Substitutions in a nanobody against a polymerase beta nucleotidyltransferase domain

The target is a polymerase beta nucleotidyltransferase domain-containing protein from the Cyanobacteriota/Melainabacteria group.

Target sequence: MKEKIQEIIKEFKNKIVPLYKTQLTNIILFGSQARGDAEDGSDIDIIIILKGKINPAEEINKCSDIISELSLKFDTVISCIFAQEDKFVNKKTPLFLNIKKEGIVL

Starting nanobody, numbered sequentially along the chain: QVQLQESGGGLVQAGGSLRLSCAASGSVYVNAEFTWYRQAPGKQREWVATMILFHPKYYASSVEGRFTLSRDNAKNTVYLQMNSLKPEDTAVYYCNLEQRGVDYWGQGTQVTVSS

Co-folded model of the target and the binder:
Amino acid sequence: MKEKIQEIIKEFKNKIVPLYKTQLTNIILFGSQARGDAEDGSDIDIIIILKGKINPAEEINKCSDIISELSLKFDTVISCIFAQEDKFVNKKTPLFLNIKKEGIVL
Amino acid sequence: QVQLQESGGGLVQAGGSLRLSCAASGSVYVNAEFTWYRQAPGKQREWVATMILFHPKYYASSVEGRFTLSRDNAKNTVYLQMNSLKPEDTAVYYCNLEQRGVDYWGQGTQVTVSS
């Protein structure tokens, strides 16, 4: 994983962890950055796993300033999605299965 | 490449408690398997407990109810809380991480339980 990507992830975690505190169970890197086949300019794909019932659209809105700030600072697209822990654990969608297979715990 | 560092071992009286830590440096995958083993002098290495993120935790019958696994994902650290320790628990405790078909081992931490 490139040093630039590691720095972006560090700053992202520093802003997300305090925002969600104990509701946050995991932040997981997935996609090409996690597989190791990322090309220059590839997105950073992140899923945030939260305890309890959530509305993903509301969580994206809550984090939009953080994501925009970091994307501009590092000239890199950060693509962030959210999931309830129980749904991530129990649902067998292709996306969730790929994240469980290839994802890196942040 | 992953490196593991165990800590938290020591000398404790029977009935006491210790918390072992296994800190992983490098990339840890979601499906990584963390396992604690222990080895007493003159004995074969013994499985103690295993955890995979989002799966049930598994314990050897000799420690079930007394030992508890937990994890701090932000630090990539797995903990083994050891309560109600017995002299029979005396051993070097090893952390193992298995991911992508590769096993990584720590150097071990000594736990000594006196009568």
């Amino acid at each position: 994983m490139k040093e630039k990507i590691q720095e972006i992830i560090k700053e992202f975690k520093n802003k997300i962890v305090p925002l969600y505190k104990t509701q946050l169970t995991n932040i997981i890197l997935f996609g090409s950055q996690a597989r190791g086949d990322a090309e220059d300019g590839s997105d950073i794909d992140i899923i945030i796993i939260l305890k309890g019932k959530i509305n993903p659209a509301e969580e994206i809105n809550k984090c939009s300033d953080i994501i925009s700030e970091l994307s501009l600072k590092f000239d890199t697209v950060i693509s962030c999605i959210f999931a309830q822990e129980d749904k991530f654990v129990n649902k067998k969608t292709p996306l969730f299965l790929n994240i469980k297979k290839e994802g890196i715990v942040l | 490449q992953v490196q593991l560092q165990e800590s938290g071992g020591g000398l404790v009286q029977a009935g006491g408690s210790l918390r072992l830590s296994c800190a992983a440096s490098g990339s840890v995958y979601v499906n990584a398997e963390f396992t604690w083993y222990r080895q007493a002098p003159g004995k074969q290495r013994e499985w103690v407990a295993t955890m995979i993120l989002f799966h049930p935790k598994y314990y050897a019958s000799s420690v079930e109810g007394r030992f508890t696994l937990s994890r701090d994902n932000a630090k990539n650290t797995v903990y083994l809380q050891m309560n109600s320790l017995k002299p029979e628990d005396t051993a070097v405790y090893y952390c193992n991480l298995e991911q992508r078909g590769v096993d990584y081992w720590g150097q071990g931490t000594q736990v000594t339980v006196s009568s």

All structures and binding effects here are computed, not measured, and may be mistaken.

1. What happens with F54I in the binder's CDR2, where the phenylalanine rests against the target's N26, I28, F88 and V89? The modelled interface deteriorates sharply, and the starting design remains the reference, the design on which the next step builds. The variant cannot be placed on the target with confidence, so its contacts are unknown. Isoleucine is also hydrophobic, which suggests that the size or flat shape of the ring matters here.

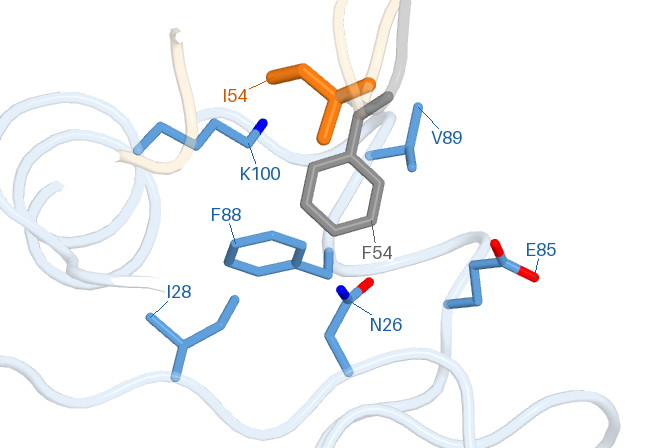
Binder substitution F54I, with the old side chain in gray, the new one in orange, and target residues N26, I28, E85, F88, V89 and K100 in blue. Each close-up shows one of several predicted models, with close polar atoms joined by dashes; the text goes by what most predictions agree on, which may be fewer bonds.

2. How does the design respond to D103N in CDR3, where the binder's aspartate has no consistent contact with the target? The result is a predicted gain, and this variant becomes the reference. The asparagine makes no lasting contact either, so contacts do not explain the change. Removing a negative charge while keeping nearly the same shape may act through longer-range electrostatics or the conformation of the loop.

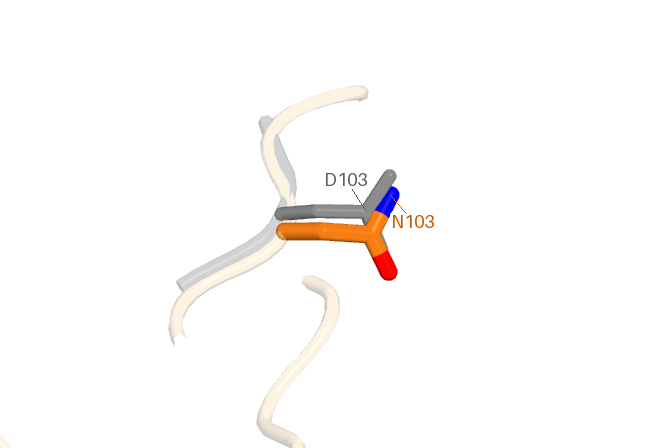
Binder substitution D103N, with no target residue near enough to be shown.

3. What follows from Y58K, which replaces a CDR2 tyrosine that does not regularly touch the target? The variant comes out ahead in the prediction and becomes the reference, now carrying both D103N and Y58K. The lysine also stays clear of the target, so any effect is presumably indirect. Like the previous substitution it makes the binder more positive, though the loss of the ring could matter as well.

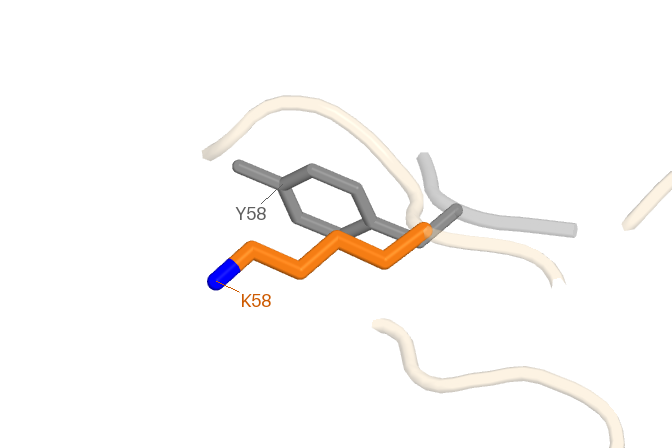
Binder substitution Y58K, with no target residue in range of the close-up.

4. How does L53D fare in CDR2, where the binder's leucine only grazes the target's N26 and V105? It brings a predicted loss and is not kept. The aspartate grazes the same residues, and the binder's F54 picks up a contact with the target's I49. However, a hydrogen bond present in the reference, from the binder's N31 to the backbone of the target's K101, disappears. A charge beside the nonpolar V105 may be unfavorable and may shift the neighboring loops.

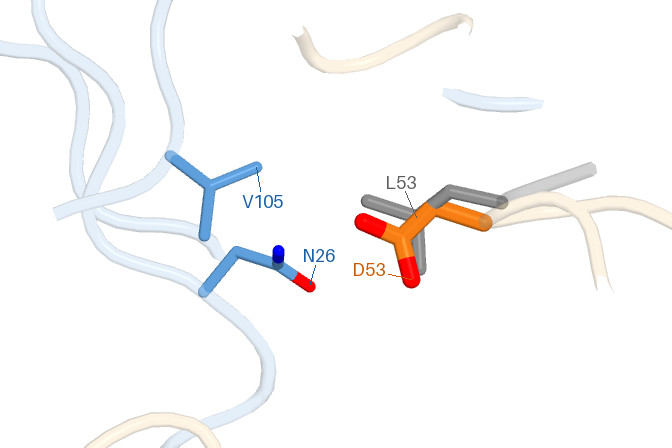
Binder substitution L53D beside the target's N26 and V105.

5. What is the effect of R100L in CDR3, where the binder's arginine lightly brushes the target's E102? The modelled interface deteriorates, so the arginine stays. Leucine has no dependable contact with the target. A long, positive side chain can attract a glutamate without close packing, and losing that attraction is a plausible cause.

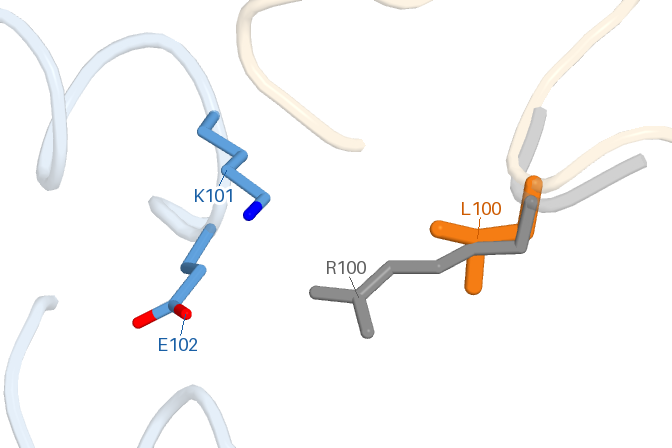
Binder substitution R100L with the target's K101 and E102.

6. What does F54W do to the binder's ring that lies against the target's N26, I28, F88 and V89? The prediction is essentially unchanged, and the reference keeps phenylalanine. Tryptophan retains those contacts and also reaches the target's E85, touching it and forming a hydrogen bond. Meanwhile the binder's N31 loses its bond to the backbone of the target's K101. The patch seems to accept a larger aromatic group, with the new interaction perhaps offset by the lost one.

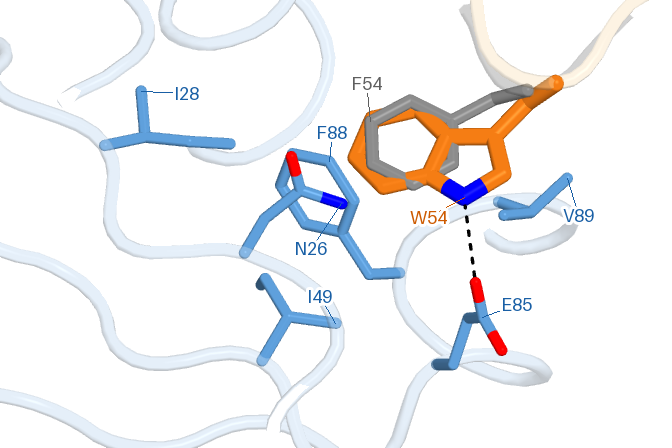
Binder substitution F54W among the target's N26, I28, I49, E85, F88 and V89.

7. Does anything change with S27N in CDR1, where the binder's serine leans on the target's I104? The variant comes out about level in the prediction and is not carried forward. Asparagine touches I104 just as serine does. Its amide finds no hydrogen-bonding partner on the target, so the extra size apparently neither helps nor obstructs.

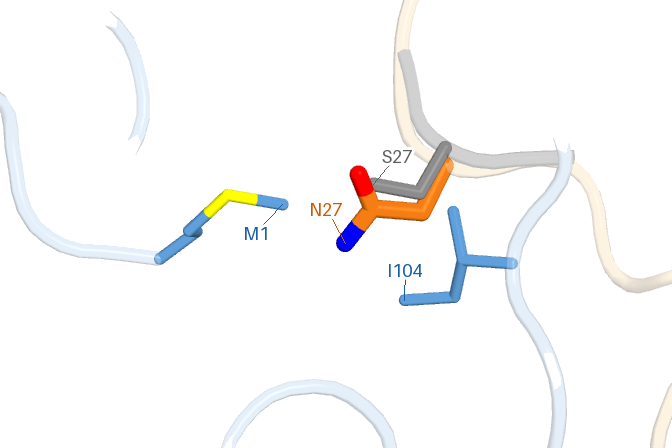
Binder substitution S27N with the target's M1 and I104.

8. How does F54H compare with the binder's phenylalanine, which covers the target's N26, I28, F88 and V89? It produces a large predicted loss, and the reference stands. Histidine hydrogen-bonds to the target's N26 and lies against E85, F88 and V89, but no longer meets I28. A smaller, more polar ring probably covers this largely hydrophobic patch too poorly for a hydrogen bond to compensate.

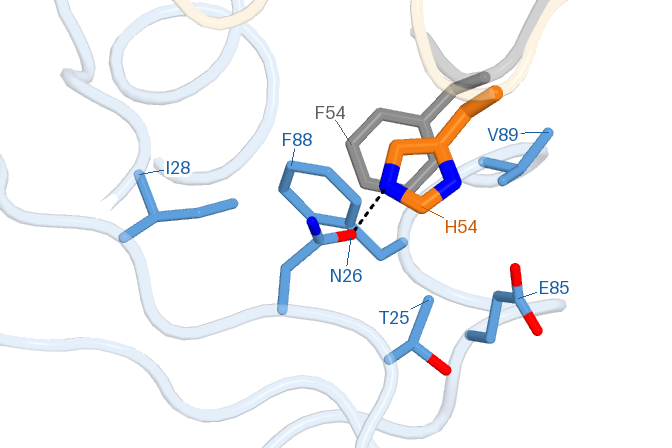
Binder substitution F54H among the target's T25, N26, I28, E85, F88 and V89.

9. What comes of V28A in CDR1, where the binder's valine forms a backbone-to-backbone hydrogen bond with the target's V105? This variant comes out behind in the prediction and is set aside. Alanine preserves the bond, but the binder's neighboring S27 loses touch with the target's I104. Valine favors an extended backbone, so its side chain may help hold this stretch in shape against the target.

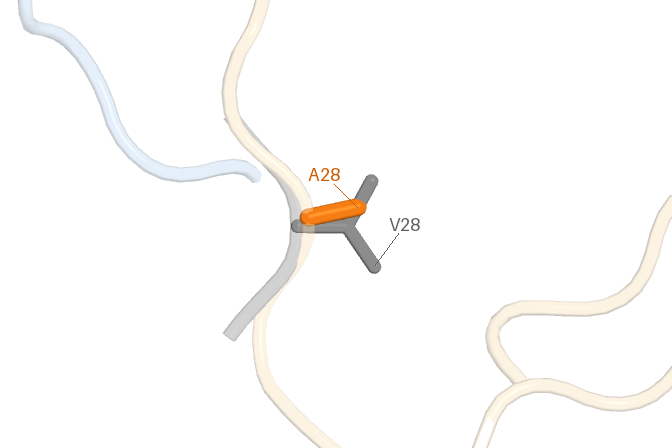
Binder substitution V28A, with no target residue close enough to appear.

10. Where does R100I leave the design, given the binder arginine's marginal contact with the target's E102? The modelled interface deteriorates markedly, and arginine is again retained. Like leucine, isoleucine makes no regular contact with the target. Both remove the positive charge, which may be their shared cost. Contacts do not explain the larger drop here, although branching close to the backbone might disturb CDR3.

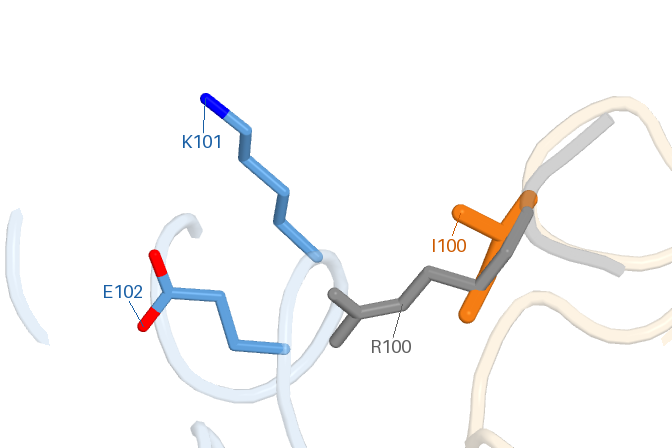
Binder substitution R100I near the target's K101 and E102.

11. What happens when F54A trims to a methyl group the binder side chain that touches the target's N26, I28, F88 and V89? The variant falls far behind in the prediction and is dropped. Alanine reaches only V89, while the binder's L53 now settles against the target's N26. Much of the hydrophobic patch is probably left uncovered, which supports the idea that this position needs a broad surface.

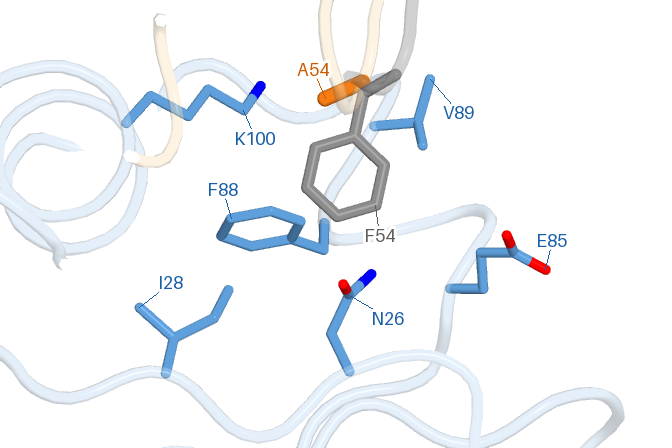
Binder substitution F54A with the target's N26, I28, E85, F88, V89 and K100.

12. How does the design take N31W in CDR1, where the binder's asparagine hydrogen-bonds to the backbone of the target's K101? A large predicted loss follows, so asparagine stays. Tryptophan lies against the target's K100 and K101, but the hydrogen bond is gone. Contact with flexible lysines is probably a poor exchange for a well-placed polar bond, and the bulky ring may also crowd the loop.

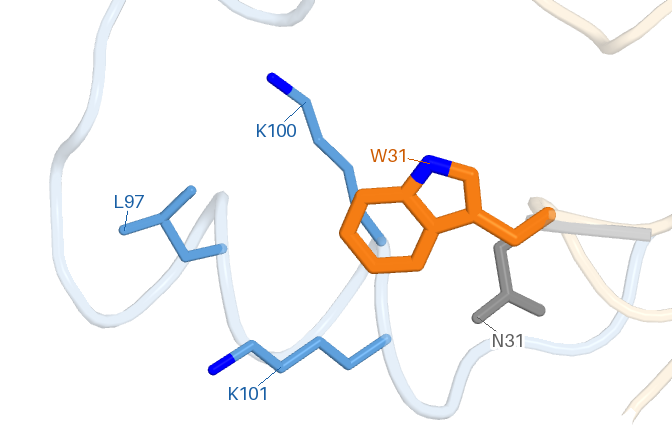
Binder substitution N31W beside the target's L97, K100 and K101.

13. What does F54I do in a binder that now carries D103N and Y58K, with its phenylalanine still against the target's N26, I28, F88 and V89? Once more the modelled interface deteriorates sharply, and the substitution is discarded. This time there are contacts to examine: isoleucine touches the target's F88 and K100 but leaves N26, I28 and V89. The binder's L53 closes in on the target's N26, and its N31 loses the bond to the target's K101. A compact, branched side chain seems unable to span the patch as a broad ring does.

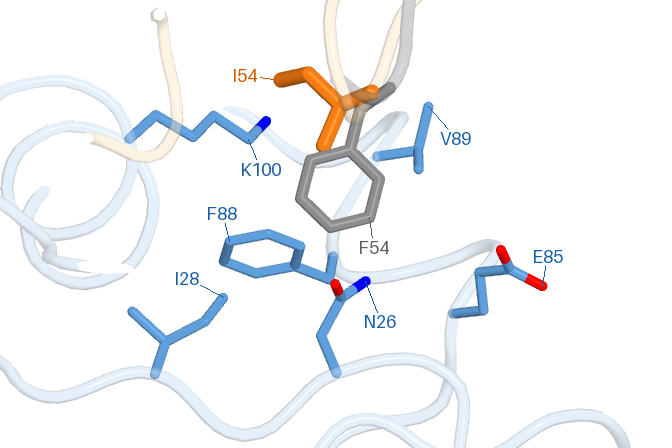
Binder substitution F54I, made alongside D103N and Y58K, with the target's N26, I28, E85, F88, V89 and K100.

14. What results from L53F in CDR2, where the binder's leucine makes only glancing contact with the target's N26 and V105? The predicted loss is large, and leucine is kept. Phenylalanine presses more fully against both residues, so added contact alone does not account for the outcome. The rigid ring may strain the fit of the surrounding loops. Together with the aspartate result, this suggests that a medium-sized nonpolar side chain suits the position.

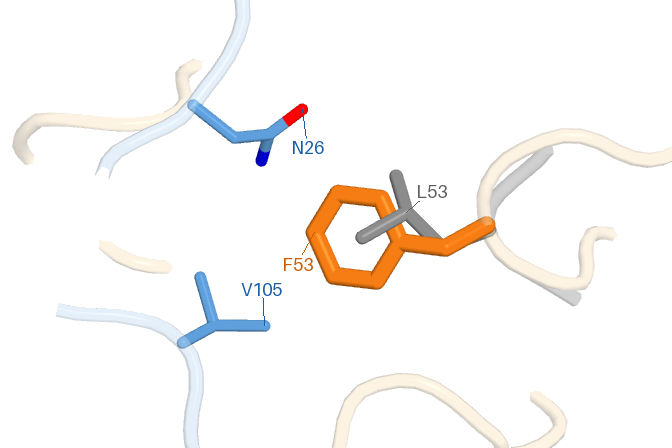
Binder substitution L53F next to the target's N26 and V105.

15. What is the effect of S27A, which removes the hydroxyl from the binder's CDR1 serine beside the target's I104? The modelled interface holds roughly steady, and the reference keeps serine. Alanine still touches I104. Since serine, asparagine and alanine perform alike, this contact apparently needs no particular polar group.

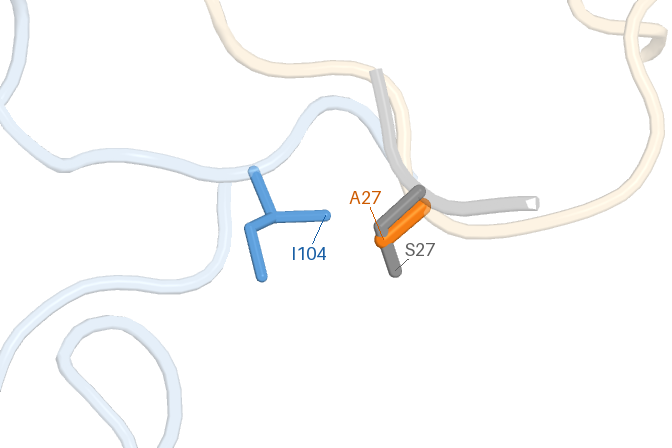
Binder substitution S27A beside the target's I104.

16. How does V30N play out in CDR1, where the binder's valine nestles among the target's I28, K100 and G103 and forms a backbone-to-backbone hydrogen bond with that glycine? The variant comes out far behind in the prediction and is not adopted. No reliable placement on the target emerges, so new contacts cannot be described. Asparagine could in principle make the same backbone bond, so the likely problem is a polar amide in a spot suited to a nonpolar side chain.

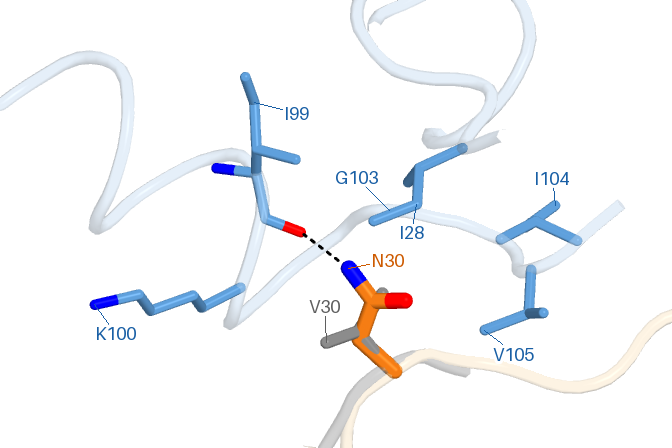
Binder substitution V30N with the target's I28, I99, K100, G103, I104 and V105.

The best design overall is the reference from step 3, carrying D103N and Y58K. It comes out far ahead of the start in the prediction, and its interface is modelled with confidence.

Final nanobody: QVQLQESGGGLVQAGGSLRLSCAASGSVYVNAEFTWYRQAPGKQREWVATMILFHPKKYASSVEGRFTLSRDNAKNTVYLQMNSLKPEDTAVYYCNLEQRGVNYWGQGTQVTVSS

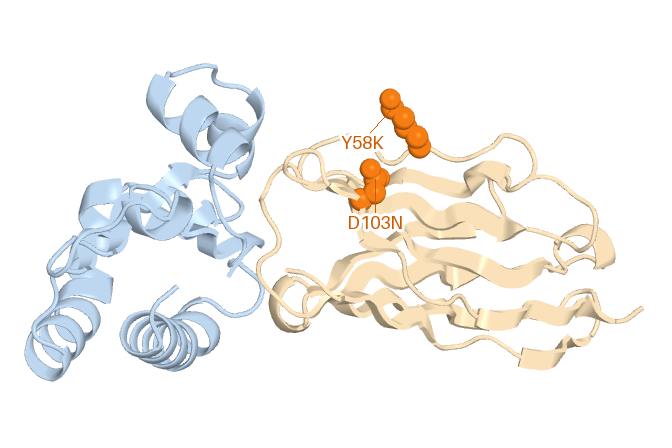
The final complex, with the target in pale blue, the binder in pale orange, and the changed side chains K58 and N103 as orange spheres.

The predictions favor a binder whose CDR1 runs along the target's C-terminal loop. The binder's V28 and V30 make backbone hydrogen bonds to the target's V105 and G103 respectively, and valine is preferred to the alternative tried at each position. The binder's N31 adds a bond to the backbone of the target's K101, a role that appears to suit a small polar side chain. Binder position 27 accepts serine, alanine or asparagine against the target's I104. The binder's Y29 also touches that isoleucine, and its framework N73 bonds to the target's N26 and contacts V105, but neither was varied.

The other anchor is binder position 54, where the predictions favor a large hydrophobic aromatic, phenylalanine or tryptophan, bridging the target's strand residues N26 and I28 and helical residues F88 and V89. Around it, they favor leucine at binder position 53, arginine at 100 near the target's E102, and, for reasons the contacts leave open, lysine at 58 and asparagine at 103. The choices predicted to be worth avoiding on the binder are a smaller or more polar side chain at 54, alanine at 28, a polar amide at 30, a bulky ring at 31 or 53, an acid at 53, and an aliphatic replacement for the arginine at 100.